Q: The target is a DUF1120 domain-containing protein from Lysobacter lactosilyticus.

Target sequence: MKLFPSLLASGVLVFAVGNAHASTADLSVTGSITPDACTMSLTNNGDVDLGILDISTMNGAAVNPLVDQVVDVAIACTAPVKFATIATEDRPGTSYTPGNDYFGLNNAANGAPIGHYTIKAGTGMADGTAATVISSLDVLAWTSPAGGVKVEHGTGAKYTAVGSTVSGPAAATNASWKLTISPTIAPVDTLALTGPQDIDGRMTLTVVYL

Starting minibinder: SEDVSVTASADATSLPVEFEGKTYEVHLHRDRPLKDYKLGELYSPPFTDDDGERQILHFRVSPK

A: None of these binders has been made or tested, so every structure and outcome is a prediction.

Q: The first step is F19->L, in the binder's second strand, where F19 packs against target I33. What happens?

A: It ranks far worse, and the model finds no convincing way to dock it. Leucine may be too small to replace the ring against I33 or to support the binder's fold. F19 stays.

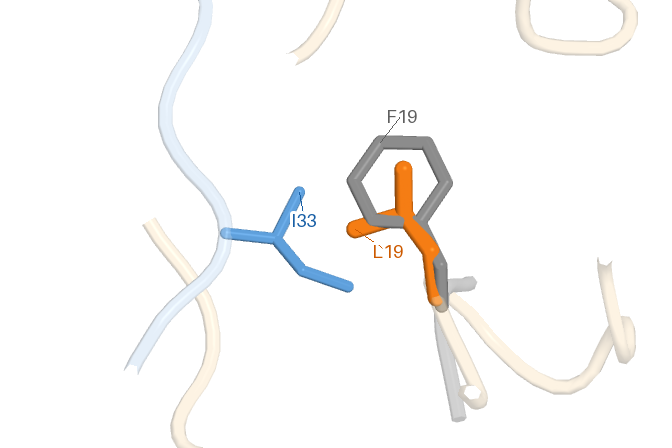
F19->L beside target I33, with the old side chain gray, the new one orange and target residues blue. Each close-up shows one of several predicted models, with close polar atoms joined by dashes; the text follows the consensus of the predictions, so the two can differ.

Q: Binder F47, in the fourth strand, also rests on target I33. What about F47->M?

A: The variant scores below the baseline and is dropped. Methionine only grazes I33, though binder S1 gains contact with target T34. A flat ring probably covers I33 better than a flexible chain.

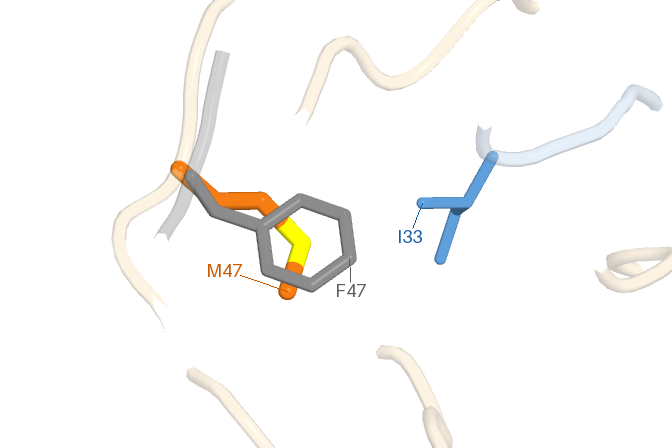
F47->M near target I33.

Q: In the binder's first strand, A8 makes a backbone hydrogen bond with target L27. And A8->H?

A: Predicted affinity decreases, so A8 remains. Histidine keeps that bond and reaches target V29, but binder E2 and V4 lose their backbone bonds to target I33 and G31. The added bulk may disturb the strand pairing.

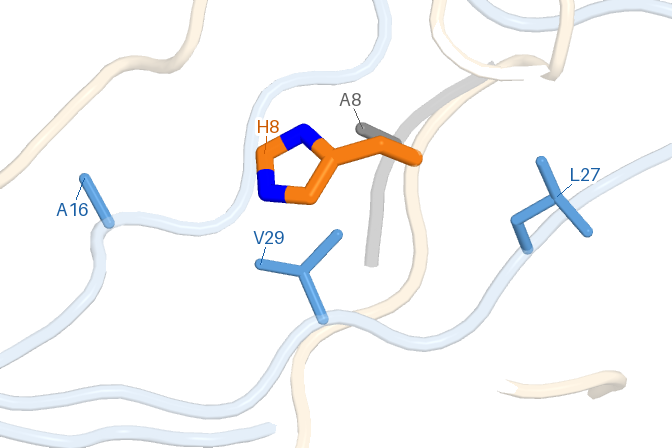
A8->H near target L27 and V29, with the old binder laid onto the new pose.

Q: Binder loop residue H29 lies against target V139, Y159 and L210. How does H29->F fare?

A: It ranks better and becomes the baseline. Phenylalanine keeps those neighbors and adds target V208. This largely hydrophobic patch probably prefers a nonpolar ring to a polar one.

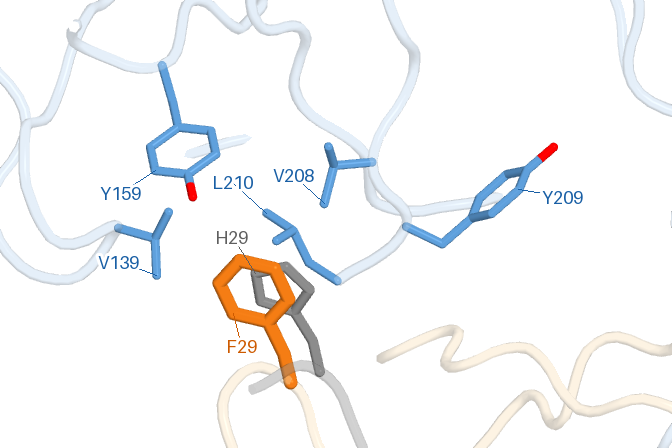
H29->F among target V139, Y159, V208 and L210.

Q: Next is P45->A, in the binder's fourth strand, where proline just brushes target L210.

A: This is more likely to bind, by the model, and is carried forward. Alanine makes no lasting contact, but neighboring binder S44 gains a backbone hydrogen bond with L210 while losing its contacts with target V81 and K82. Removing proline may let the strand settle against the target's end.

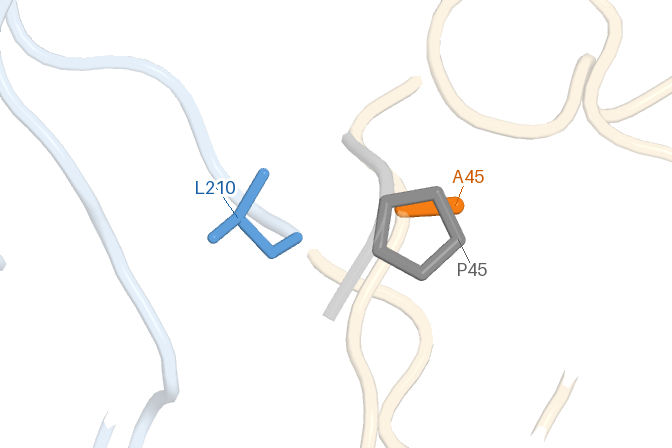
P45->A near target L210.

Q: Binder Y43, on the same strand, packs against target K82 and L210. What does Y43->E do?

A: Predicted affinity decreases sharply, so it is discarded. Glutamate forms a salt bridge with K82, but the packing goes, along with binder S44's bond to L210 and binder R32's contact with target L140. A negative charge may be unwelcome beside the target's hydrophobic C-terminal residue.

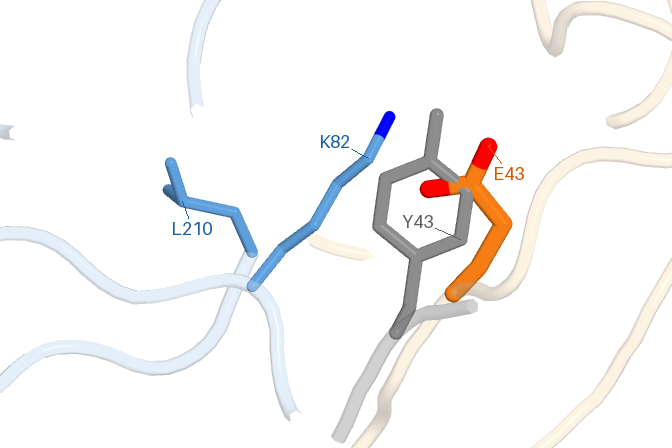
Y43->E beside target K82 and L210.

Q: In the binder's fifth strand, I56 bonds to target T34 backbone to backbone and touches D36 and Y209. And I56->M?

A: It ranks about the same, and I56 stays. Methionine makes the same contacts, so either hydrophobic side chain seems adequate.

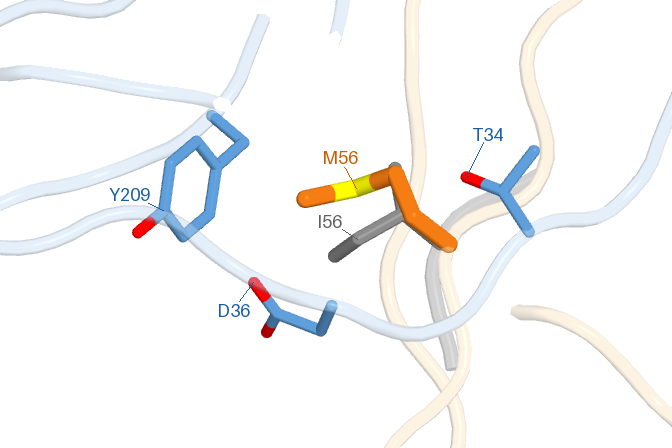
I56->M with target T34, D36 and Y209.

Q: Now the binder takes S9->P, Y43->V, Q55->W and V61->T together. Beforehand, S9 skims target T24, A25 and D26, Y43 packs against K82 and L210, Q55 against I33, and V61 against L27.

A: The combination scores above the baseline and replaces it. W55 spreads across target I33, T34 and P35, T61 keeps L27, and P9 and V43 make only glancing contact. Binder L42 and S44 gain hydrogen bonds to target K82, and S44 meets Y209, while binder V17 leaves I33.

Tryptophan's broad face may help, but no single mutation can take the credit. Losing the ring at binder position 43 is tolerated here, which suggests that glutamate's charge is the trouble in the earlier step.

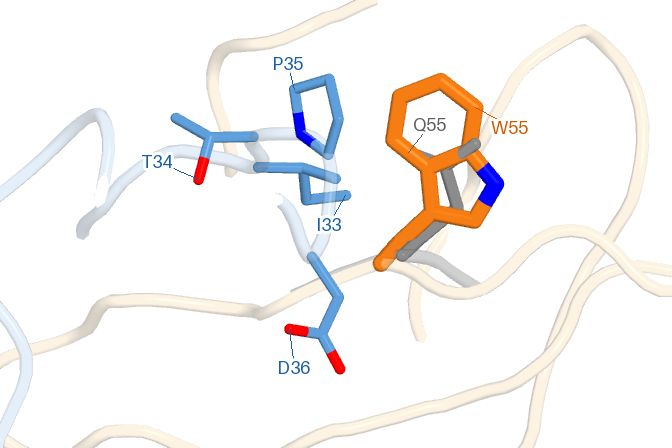
Q55->W along target I33, T34, P35 and D36.

Q: Binder R60, in the fifth strand, pairs its backbone with target T30. What about R60->E?

A: Predicted affinity holds steady, and the baseline is unchanged. The backbone bond survives, which probably explains why reversing the charge matters so little.

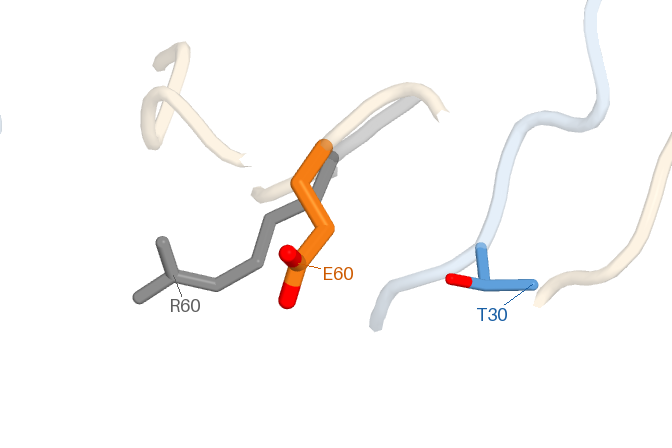
R60->E opposite target T30.

Q: Binder S44 touches target V81 and Y209 and hydrogen-bonds to the backbones of K82 and L210. How does S44->L do?

A: It scores far below the baseline, so serine stays. Leucine still touches V81 and Y209, but both bonds vanish, as do binder L42's bond to K82 and binder R30's to target L137. New contacts form elsewhere with target V81 and A37. The site seems to need a small hydrogen-bonding side chain.

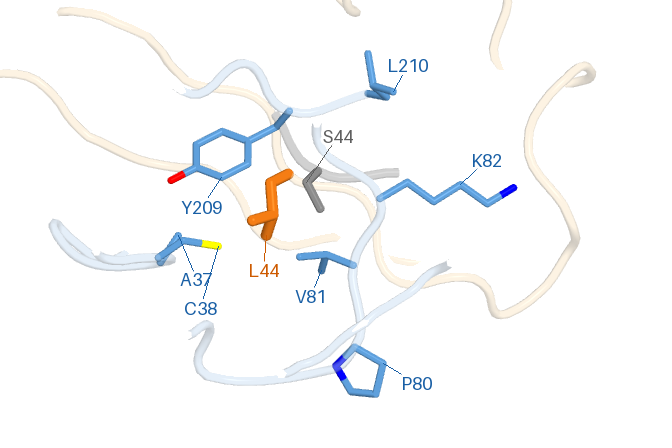
S44->L among target V81, K82, Y209 and L210.

Q: Next come V4->Y, S44->Y, F47->N and P63->N in the binder. V4 bonds to target G31 and, like F47, touches I33. S44 has the contacts just described, and P63 grazes target L27 and S28.

A: The set is much less likely to bind, by the model, and is dropped. No reliable complex emerges, so there are no contacts to interpret. Earlier steps make positions 44 and 47 plausible suspects, without proving either responsible.

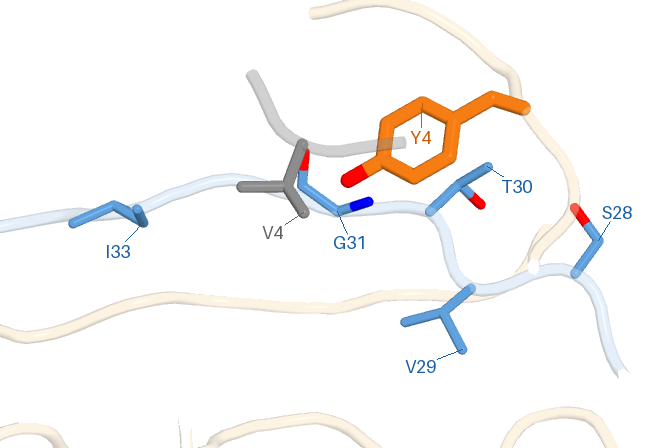
V4->Y near target V29, G31 and I33, with the variant laid onto the earlier design's pose.

Q: What about the binder mutations A10->E, F29->S, R30->G and S44->N? A10 bonds to target A25 and touches L27, F29 covers the V139 patch, R30 bonds to L137's backbone, and S44 bridges K82 and L210.

A: Together they rank far worse and are set aside. E10 retains its contacts, but S29 has only faint contact with the patch and G30 has nothing steady. N44 keeps the bond to target K82 while losing the one to L210. Stripping away the ring probably hurts, though the effects cannot be separated.

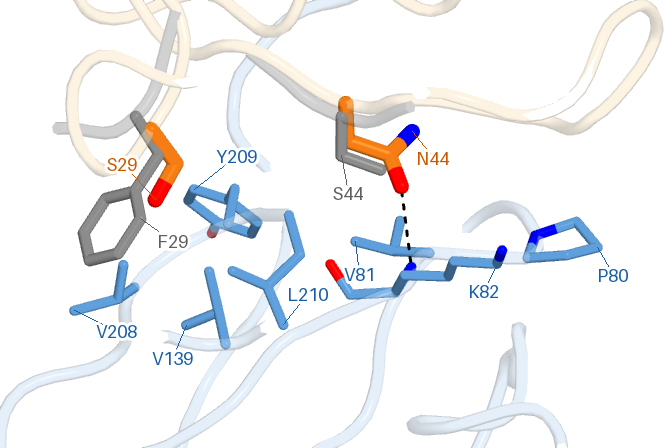
S44->N and F29->S near target K82, V139, V208 and L210.

Q: Another binder set is E2->D, Y37->M, S62->H and K64->R. E2 and S62 make backbone bonds with target I33 and S28, Y37 brushes L210, and K64 rests on D26.

A: It scores level with the baseline and is not kept. Both backbone bonds persist, and H62 adds packing on target S28 and T30 and a hydrogen bond to T30. M37 has no steady contact, and R64 only skims D26 and S28. Gains and losses may cancel.

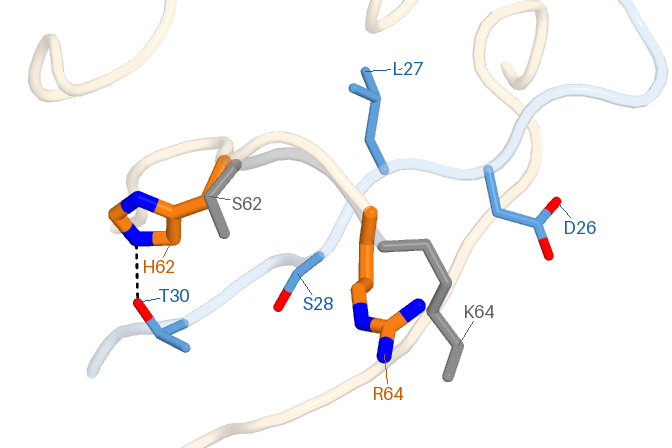
S62->H and K64->R near target D26, S28 and T30.

Q: And K64->R alone, at the binder's end against target D26?

A: The ranking is essentially unchanged, so K64 remains. Arginine also rests on D26, as might be expected of another long, positive side chain.

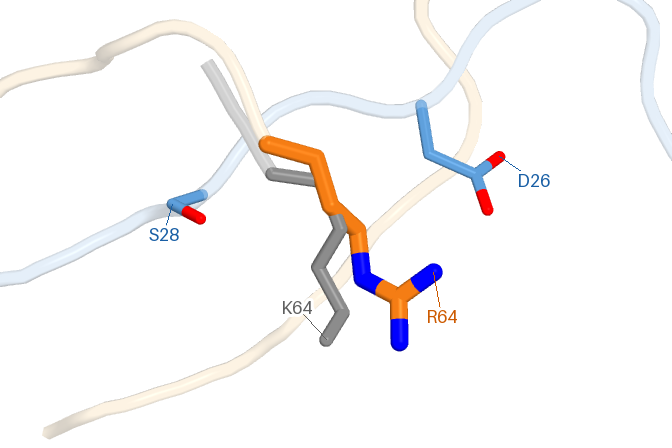
K64->R near target D26 and S28.

Q: What about V4->Y alone, where the binder's valine bonds to target G31 and touches I33?

A: It is about as likely to bind, by the model, and V4 stays. Tyrosine keeps the backbone bond and trades I33 for target V29, which binder L34 stops touching. This mutation by itself therefore does not explain the earlier loss of docking.

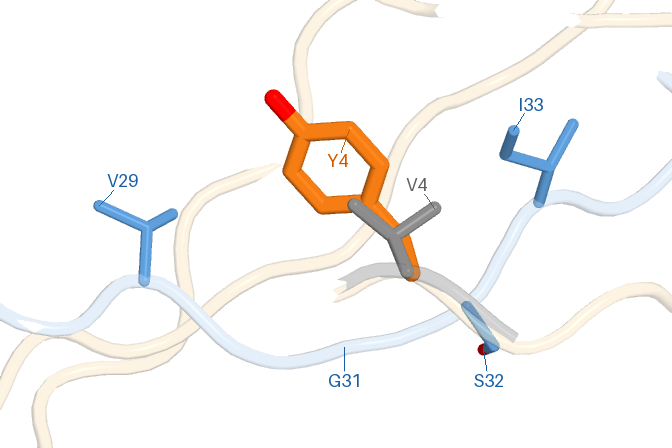
V4->Y near target V29, G31 and I33.

Q: Binder F59, in the fifth strand, packs against target V29. What follows from F59->M?

A: Predicted affinity is about the same, and the baseline stands. Methionine still covers V29, suggesting that a ring is optional here. Binder L57 gains contact with target I33, while binder R30 loses its bond to L137.

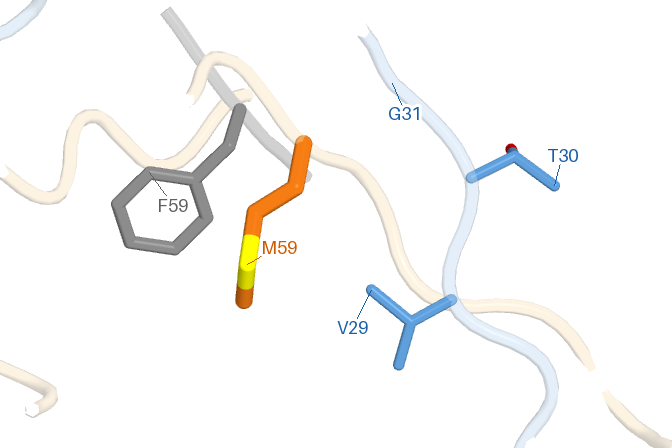
F59->M beside target V29, T30 and G31.

Q: Which design is best overall?

A: The one carrying S9->P, H29->F, Y43->V, P45->A, Q55->W and V61->T. It ranks far better than the start, and its interface is predicted with confidence.

Final sequence: SEDVSVTAPADATSLPVEFEGKTYEVHLFRDRPLKDYKLGELVSAPFTDDDGERWILHFRTSPK

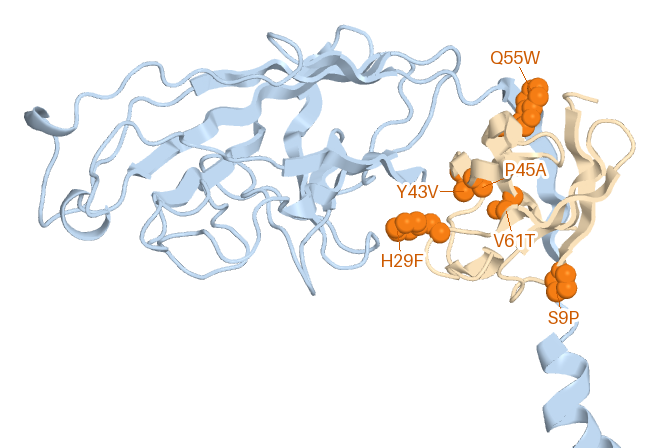
The final complex, with the target pale blue, the binder pale orange and side chains that differ from the start as orange spheres.

Q: What does this target want from a binder?

A: The predictions favor backbone pairing along both sides of the target stretch from A25 to D36, using the binder's first and fifth strands. Hydrophobic side chains cover that stretch, with rings preferred at binder F19 and F47 against target I33. Binder W55 lies there too, though its individual contribution is unknown.

At the neighboring patch, they favor a nonpolar ring at binder position 29 against target V139, Y159, V208 and L210. They also favor a small serine at binder 44, bonding to target K82 and L210, and alanine over proline at 45. Binder positions 4, 56, 59, 60 and 64 tolerate the substitutions tried.

The model disfavors replacing the rings at binder 19 and 47 with aliphatic chains, adding bulk at 8 or 44, and placing a negative charge at 43, even when it forms a salt bridge.